Tuning an antibody against a heavy-metal-associated domain

The starting design is an antibody Fv that sits against the helices and neighbouring loops of a heavy-metal-associated domain-containing protein from Pseudomonadota. Every structure and every shift in binding here comes from computation, not measurement. Residues are numbered sequentially along each chain shown.

Target: MTDGAENKVTLKVEGMTCGHCVGRVQKALDAAPGVISAKVDLDSGTAEISYGAETDIAKLAEIVTESGYPAQAA

Starting design: VH: EVQLVQSGPELKKPGASVKVSCKASGYTSTFPEINWVRQAPGQGLEWMGWIHTIMGEATYADDFKGRFVFSLDTSVSTAYLQISSLKAEDTAVYYCERMDPESNWGQGTLVTVSS VL: DIQVTQSPSSLSASVGDRVTITCITSTDVRSFLNWYQQKPGKVPKLLISGASTLQPGVPSRFSGSGSGTDFTLTISSLQPEDVATYYCLQFYYSADTFGQGTKVEIK

The predicted pose of the binder on its target:
């Protein structure tokens, strides 16, 4: 079965300027269906995400965007 | 160094409105995100929400959805807090704040609401 | 809603005493917790970011520890200028939340 296969994406996340921003984005990704792990980085303005079959890049970008930080695949 | 300078104290009657300003000086290429924090007399700090300065989108804590409006005028590097239909329990010091890279708090604006 | 509870609400200690303040969250906030100091009549000041990172200019007698739901601010040797109210703030859940504060006084 391929359902457990890990996929990876890096999202560019606009407007993260402080620790509050990182916490908000990290929480949104930690709670998102299909996310295996996520690492949000303030200095680079990115979120590195490992995810499974329940989600896709577009859904992940939307989740981060709805948390208040526009995001798109890097 | 970015400094946040707030407008002066306000004395209002119940039912009135108030608009508190928070001007960022020393601003570089990025106008900082602005958080708003309330402190009633003798009480603790209460996070009200924040406004993203690039997108101009505001997020409010549940207790502050409604009468509290955050806004920006980026041409003068200023954030605003407007409170409508003032009540006595709105009496507090209102702070604007940004965290990084340095801890920067405005000096606070006392809003007093009394008959 | 997340609950953020500080203990104690107030304390009185002598100069040189070790002071410990705790902050308990009702839900796991990882290490997304800050500590602030507010001296009487002054604006708040960030002391510790991310549970344990001491901010520039903050004396080394201050330290922070913990993760998840249990966090501690420690003052290793209390000084007169440390008279203040101390607040923790979680910023992992949607609405940032301050603890109710801990007032520290000198005997």
């Amino acid at each position: 079965m391929t359902d457990g296969a890990e996929n990876k994406v890096t999202l560019k996340v606009e407007g993260m300027t402080c620790g509050h921003c990182v916490g908000r984005v990290q929480k949104a990704l930690d709670a998102a269906p299909g996310v295996i792990s996520a690492k949000v980085d303030l200095d680079s303005g990115t979120a590195e995400i490992s995810y499974g079959a329940e989600t896709d890049i577009a859904k992940l970008a939307e989740i981060v965007t709805e948390s208040g930080y526009p995001a798109q695949a890097a | 160094e970015v400094q946040l300078v707030q407008s002066g104290p306000e004395l209002k009657k119940p039912g009135a409105s108030v608009k508190v300003s928070c001007k960022a000086s020393g601003y570089t290429s990025t106008f900082p995100e602005i958080n708003w924090v309330r402190q009633a007399p003798g009480q603790g700090l209460e996070w009200m929400g924040w406004i993203h300065t690039i997108m101009g989108e505001a997020t409010y804590a549940d207790d502050f959805k409604g009468r509290f409006v955050f806004s920006l005028d980026t041409s003068v590097s200023t954030a605003y807090l407007q409170i409508s239909s003032l009540k006595a329990e709105d009496t507090a010091v209102y702070y604007c704040e940004r965290m990084d890279p340095e801890s920067n708090w405005g000096q606070g604006t006392l809003v007093t609401v009394s008959s | 809603d997340i609950q953020v509870t500080q203990s104690p609400s107030s304390l009185s200690a002598s100069v040189g005493d070790r002071v410990t303040i705790t902050c308990i969250t009702s839900t796991d906030v990882r290490s997304f917790l800050n500590w602030y100091q507010q001296k009487p009549g002054k604006v708040p000041k960030l002391l510790i970011s991310g549970a344990s990172t001491l901010q520039p200019g903050v004396p080394s007698r201050f330290s922070g520890s913990g993760s998840g739901t249990d966090f501690t601010l420690t003052i290793s040797s209390l000084q007169p200028e440390d008279v203040a109210t101390y607040y923790c703030l979680q910023f992992y859940y949607s609405a940032d939340t301050f603890g109710q504060g801990t007032k520290v006084e000198i005997k």

The light chain covers the target helix from G19 to D30, with F32, F91, Y92 and Y93 lying along it. Light-chain R30 and D96 form salt bridges with target D30 and R24, respectively. Heavy-chain CDR-H2 meets target R24, Y69 and P70, while CDR-H3 meets C18 and H20. Each round alters the template, meaning the best design so far, and is compared with it.

1. Heavy-chain E33 grazes target C18, C21 and Y69, heavy-chain I54 has no lasting contact, and light-chain F91 rests on target G19, H20 and G23. What is the predicted effect on binding of heavy-chain E33D and I54R with light-chain F91I? Negative. The variant cannot be placed reliably, so contacts offer no explanation, and the template stays.

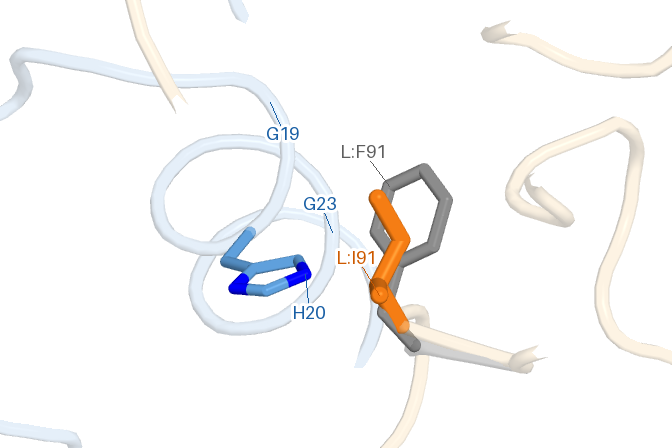
Light-chain F91I, overlaid on the earlier pose by target G19, H20 and G23, with the old side chain gray, the new one orange and target residues blue. Each close-up shows one of several predicted models, with close polar atoms joined by dashes; the discussion ignores those that don't recur across predictions.

2. Light-chain F32, in CDR-L1, covers target V22, G23 and Q26, next to the patch under F91. What are light-chain F32H and F91E likely to do to binding? Likely diminish it. No dependable pose emerges. Glycines leave a helix face flat and exposed, which may suit phenyl rings better than polar or charged replacements.

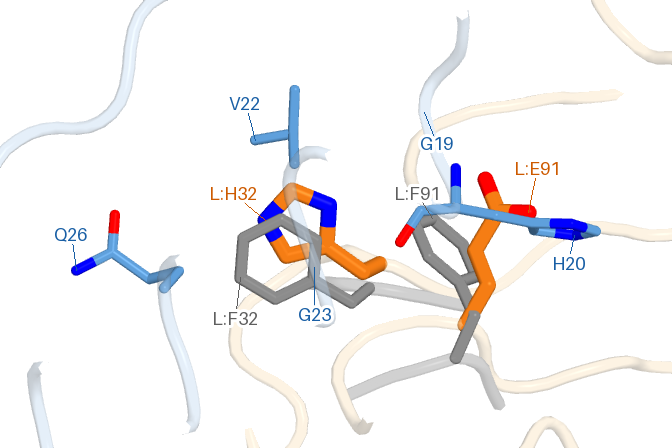
Light-chain F32H and F91E, overlaid on the earlier pose by target G19, H20, V22, G23 and Q26.

3. Light-chain Y92 lies across target Q26, K27 and D30 and hydrogen-bonds to D30. Light-chain N34 skims target H20, and heavy-chain I54 is free. How should heavy-chain I54N with light-chain N34Q and Y92Q compare with the template? Binding is likely impaired. The pose is again uncertain. Losing the broad tyrosine ring is a plausible cause, though the changes cannot be separated.

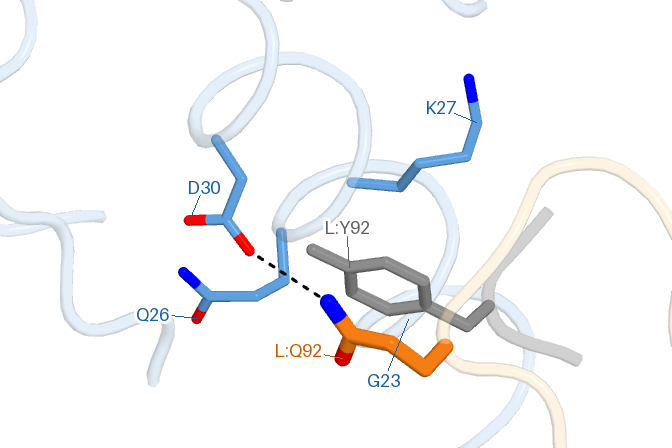
Light-chain Y92Q with target G23, Q26, K27 and D30.

4. Light-chain Y93, in CDR-L3, leans on target K27, while heavy-chain I54, in CDR-H2, holds nothing. Which way does predicted affinity move with heavy-chain I54R and light-chain Y93G? Upward, and both changes enter the template. R54 brushes target E14, G15, G68 and P70. G93 makes a backbone-to-backbone hydrogen bond with target G23, and light-chain D96 now presses against H20. Shedding the side chain may let the loop settle closer to the helix, though arginine near acidic E14 could also help.

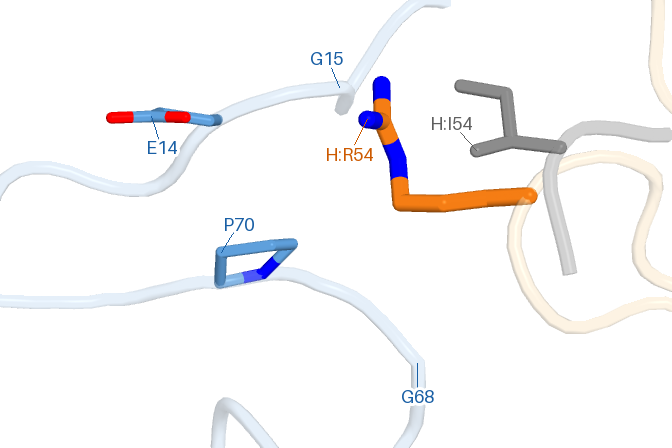
Heavy-chain I54R by target E14, G15, G68 and P70, with the old binder overlaid on the new pose.

5. Heavy-chain E57 has no regular partner, heavy-chain M99 rests on target G19 and H20, and light-chain S94 just reaches target R24. What is the computed effect of heavy-chain E57K and M99L with light-chain S94Q? Positive, so all three are carried forward. K57 hydrogen-bonds to the backbone of target E66, and L99 nestles against C18 and H20. Q94 bonds to R24 through its own backbone, and both touches S67 and bonds to its backbone. Heavy-chain N35 gains a bond to R24, while D100 leaves C18. Longer donors reaching the second helix may account for the gain.

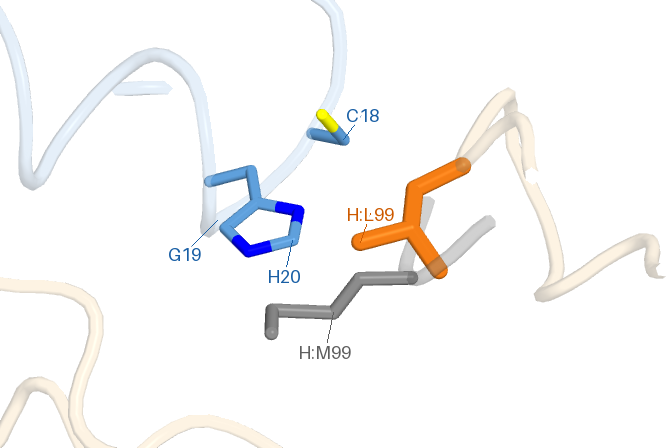
Heavy-chain M99L with target C18, G19 and H20.

6. Heavy-chain H52 now sits against target G68 and hydrogen-bonds to its backbone, and light-chain Y92 still spans target Q26, K27 and D30. What are heavy-chain H52W and light-chain Y92R likely to do to binding? Likely diminish it sharply. W52 touches G68 without the bond, and R92 keeps only a salt bridge to D30. The pose shifts: light-chain D96 picks up target K27, but heavy-chain P32, E33 and M55 lose C21, Y69 and G68, respectively. Either the bulkier ring or the missing tyrosine could be responsible.

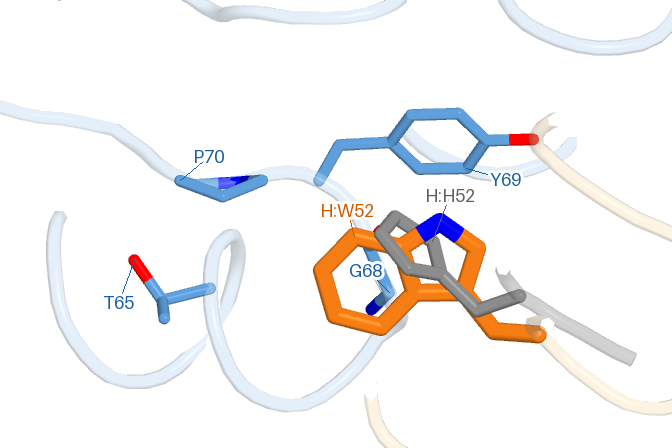
Heavy-chain H52W with target T65, G68, Y69 and P70.

7. Heavy-chain T30 glances off target T17. What binding is expected when heavy-chain T30P accompanies light-chain Y92R, which again removes the ring from target Q26, K27 and D30? Likely far weaker than the template's. P30 has no lasting contact, and R92 pairs with D30. Light-chain G93 and D96 engage target K27, but G93 loses its bond to G23, and heavy-chain P32 and M55 again lose their contacts. Two large drops sharing Y92R suggest that a salt bridge cannot replace the tyrosine's coverage.

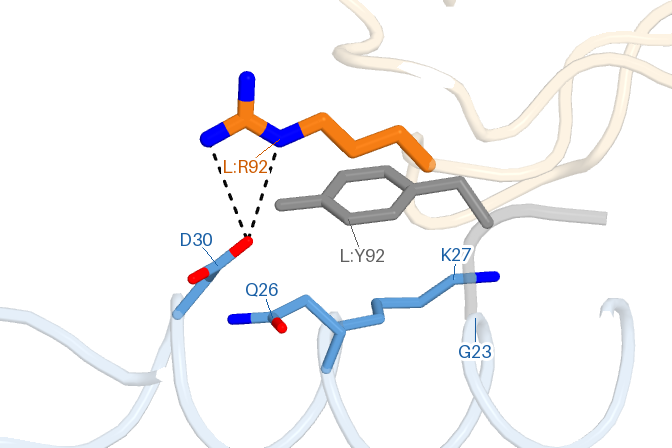
Light-chain Y92R with target G23, Q26, K27 and D30.

8. In this template heavy-chain R54 forms a salt bridge with target E14, heavy-chain L99 lies against C18 and H20, and light-chain Y92 holds Q26, K27 and D30. Where does predicted affinity go with heavy-chain R54K and L99D plus light-chain Y92P? Steeply downward. K54 keeps the bridge, and D99 touches and hydrogen-bonds to H20 while pairing with R24. P92 reaches only K27, and light-chain Q94 loses its bond to S67. The new polar contacts may not repay the cost of burying a charge and losing the ring.

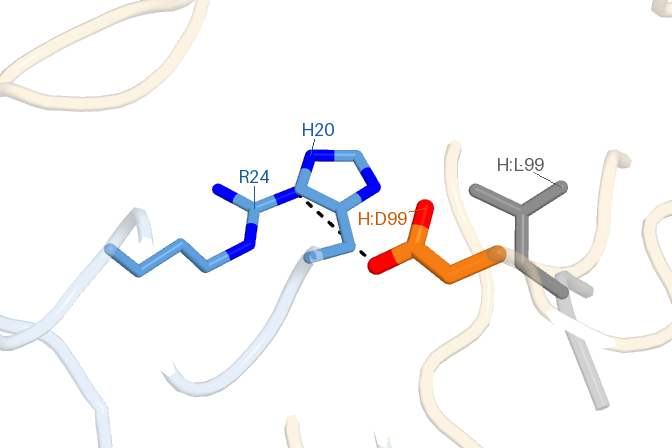
Heavy-chain L99D by target H20 and R24, with the old binder overlaid on the new pose.

9. Heavy-chain D100 grazes target T17, and the backbone of light-chain G93 bonds to target G23 and R24. What is the modelled effect of heavy-chain D100V with light-chain G93S? Strongly negative. V100 settles onto T17 and C18, but S93 only skims R24 and K27, without either bond. Nearby, Y92 loses Q26 and Q94 its bond to S67. Even a small side chain at 93 may disturb the loop's close approach.

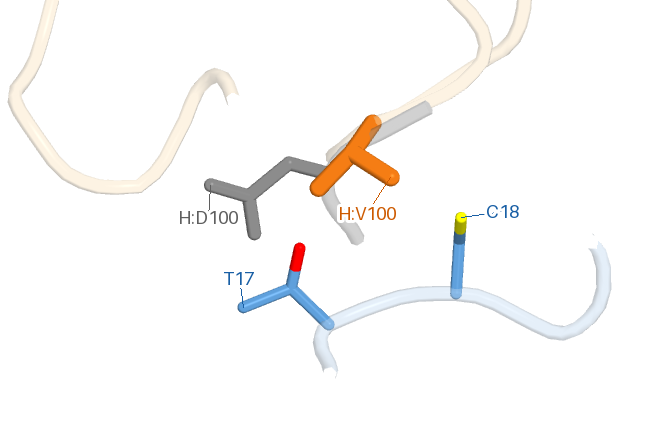
Heavy-chain D100V with target T17 and C18.

10. Light-chain D96 touches and hydrogen-bonds to target H20 and pairs with R24, while heavy-chain R54 pairs with target E14. What are heavy-chain R54L and light-chain D96H likely to do to binding? Likely weaken it. L54 finds no partner, and H96 merely rests on H20. Heavy-chain D100 gains contact with C18 and light-chain Q94 with R24, but removing both salt bridges probably outweighs that.

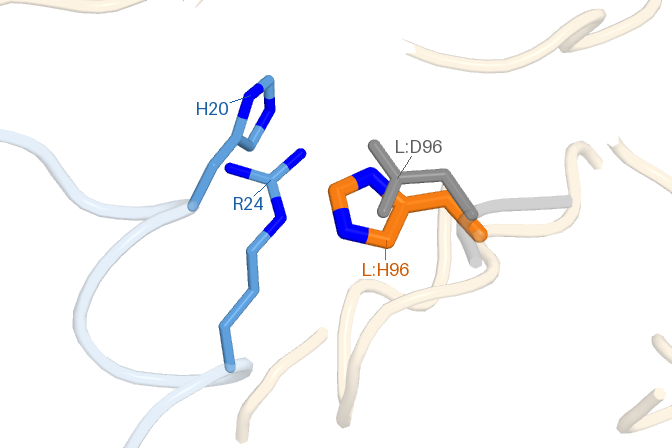
Light-chain D96H with target H20 and R24.

11. Light-chain R30 lies along target Q26 and pairs with D30, and light-chain G93 bonds to G23 and R24. How should light-chain R30Q and G93W compare with the template? Binding is likely much impaired. Q30 retains only a hydrogen bond to D30, and W93 leans on K27 without the backbone bonds. As with serine at 93, Y92 loses Q26 and Q94 its bond to S67. This again hints that the position favors glycine, though the lost charge may contribute.

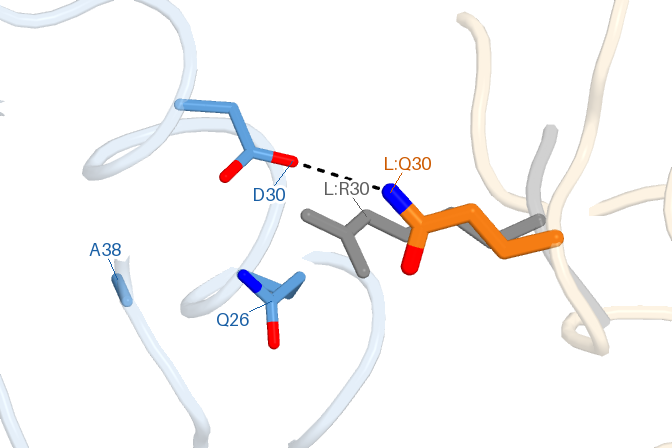
Light-chain R30Q with target Q26, D30 and A38.

12. Heavy-chain E102 makes no consistent contact, and light-chain D96 engages target H20 and R24. Which way does predicted affinity move with heavy-chain E102D and light-chain D96E? Far upward, and the pair joins the template. D102 also stays clear of the target. E96 keeps the hydrogen bond to H20 and the bridge to R24. Light-chain Q94 gains contact with R24, while heavy-chain N35 loses its bond to it and P32 leaves C21. The longer acid may reach its partners with less strain, but the contacts do not explain so large a gain.

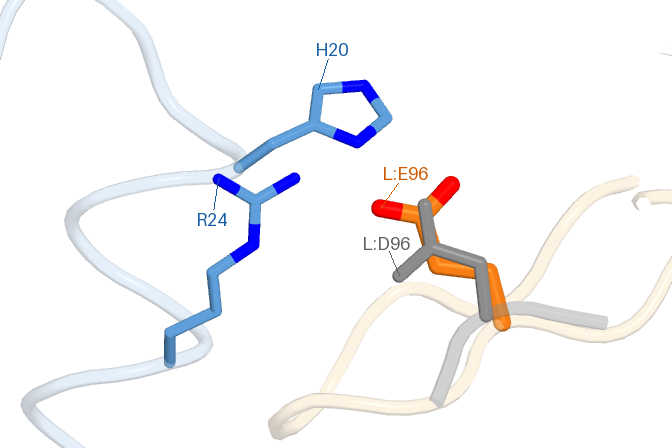
Light-chain D96E with target H20 and R24.

13. Light-chain F32 and Y92 together cover target V22, G23, Q26, K27 and D30. What is the predicted effect of light-chain F32S and Y92V? Heavily negative. No trustworthy pose remains. Two small side chains probably leave too much of the helix uncovered.

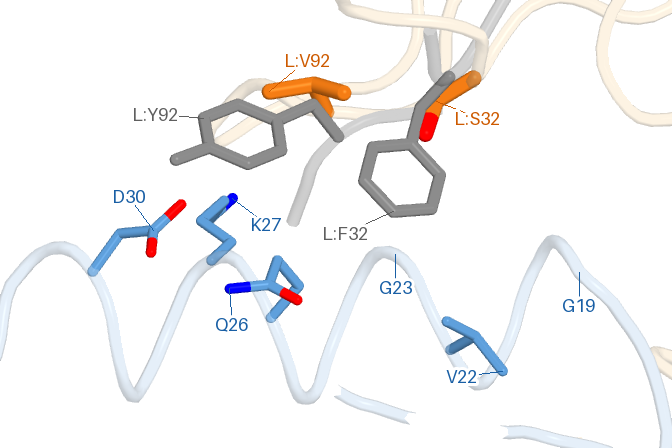
Light-chain F32S and Y92V with target G19, V22, G23, Q26, K27 and D30.

14. Heavy-chain E33 now pairs with target R24 and hydrogen-bonds to Y69, heavy-chain P101 is free, and light-chain F91 rests on target G19 and H20. What are heavy-chain E33D and P101K with light-chain F91I likely to do to binding? Likely very little, so the template stands. D33 keeps the bridge but not the Y69 bond, and I91 covers the same residues as F91. The backbones of heavy-chain K101 and L99 bond to target T17, while D100 loses T17, and light-chain Y92 and Q94 lose packing against D30 and R24. Gains and losses may cancel.

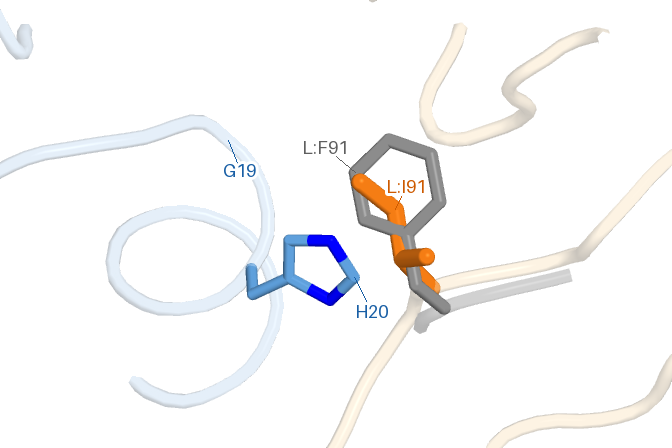
Light-chain F91I with target G19 and H20.

15. Heavy-chain A58 has no lasting contact, and light-chain F91 still sits over target G19 and H20. What binding is expected from heavy-chain A58P with light-chain F91I? Likely comparable to the template's, and neither is kept. P58 stays off the target, I91 preserves both contacts, and light-chain R30 gains a bond to the backbone of target A38. In this template, a branched hydrophobic side chain seems sufficient at 91.

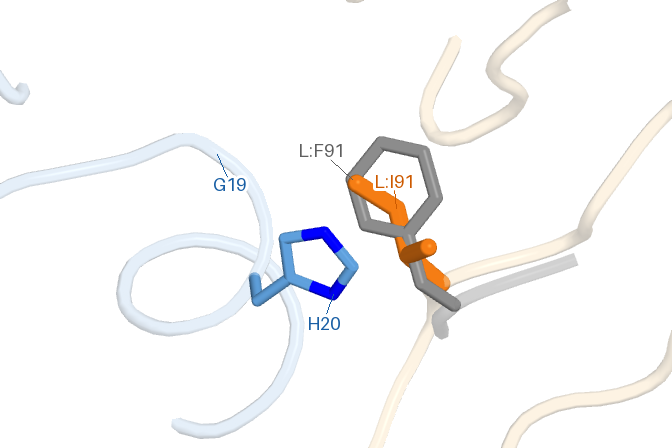
Light-chain F91I beside target G19 and H20.

16. Heavy-chain F31 and P32 now have no steady partners, while neighbouring E33 holds target R24 and Y69. Where does predicted affinity go with heavy-chain F31L, P32L and E33D? Almost nowhere, and the template is unchanged. Neither leucine engages the target, and D33 keeps both interactions, though light-chain Q94 loses contact with R24. Either acid appears to serve here, so round 1's loss may reflect its earlier template or its particular combination.

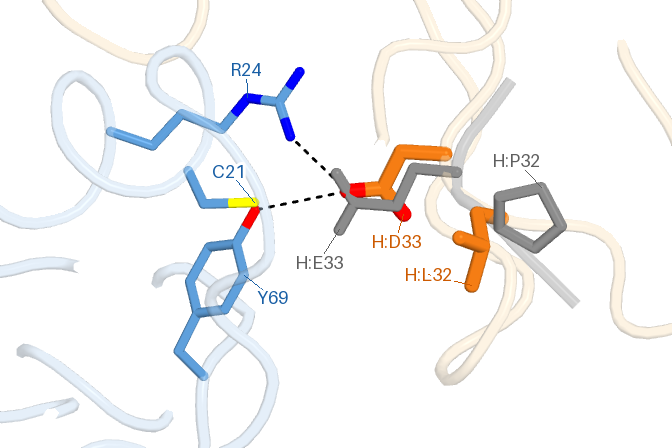
Heavy-chain P32L and E33D with target C21, R24 and Y69.

The best design is the one from round 12, with a confidently modelled interface and predicted binding far better than at the start. It carries heavy-chain I54R, E57K, M99L and E102D, and light-chain Y93G, S94Q and D96E.

Final design: VH: EVQLVQSGPELKKPGASVKVSCKASGYTSTFPEINWVRQAPGQGLEWMGWIHTRMGKATYADDFKGRFVFSLDTSVSTAYLQISSLKAEDTAVYYCERLDPDSNWGQGTLVTVSS VL: DIQVTQSPSSLSASVGDRVTITCITSTDVRSFLNWYQQKPGKVPKLLISGASTLQPGVPSRFSGSGSGTDFTLTISSLQPEDVATYYCLQFYGQAETFGQGTKVEIK

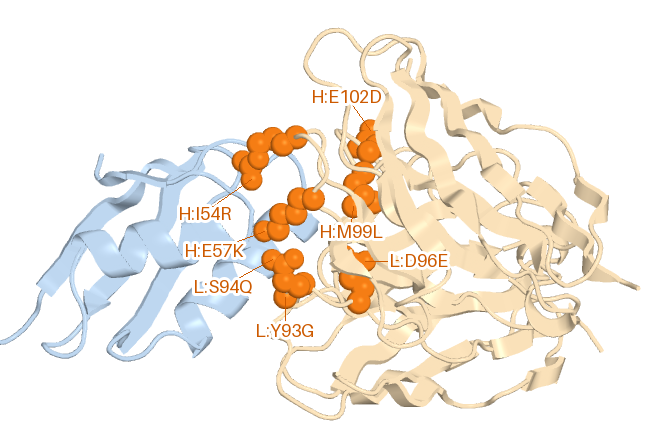
The whole final complex, with the target pale blue, the binder pale orange and side chains that differ from the start as orange spheres.

Since changes always came in groups, preferences at single positions are inferences. Along the target's G19 to D30 helix, the predictions favor aromatic rings at light-chain 32 and 92, a hydrophobic side chain at 91, glycine at 93 for a close backbone approach, and arginine at 30 facing target D30. Around target H20 and R24, they favor acids at light-chain 96, preferably glutamate, and heavy-chain 33, with heavy-chain W50 against R24 and leucine at 99 against H20. The backbone of target E66, S67 and G68 suits long hydrogen-bond donors: heavy-chain K57, light-chain Q94 and heavy-chain R54, with H52 resting alongside.

The predictions disfavor replacing light-chain Y92, adding a side chain at 93, making 32 or 91 polar, or removing the charge at 96. Above all, they weigh against trading broad coverage of the helix for an extra salt bridge.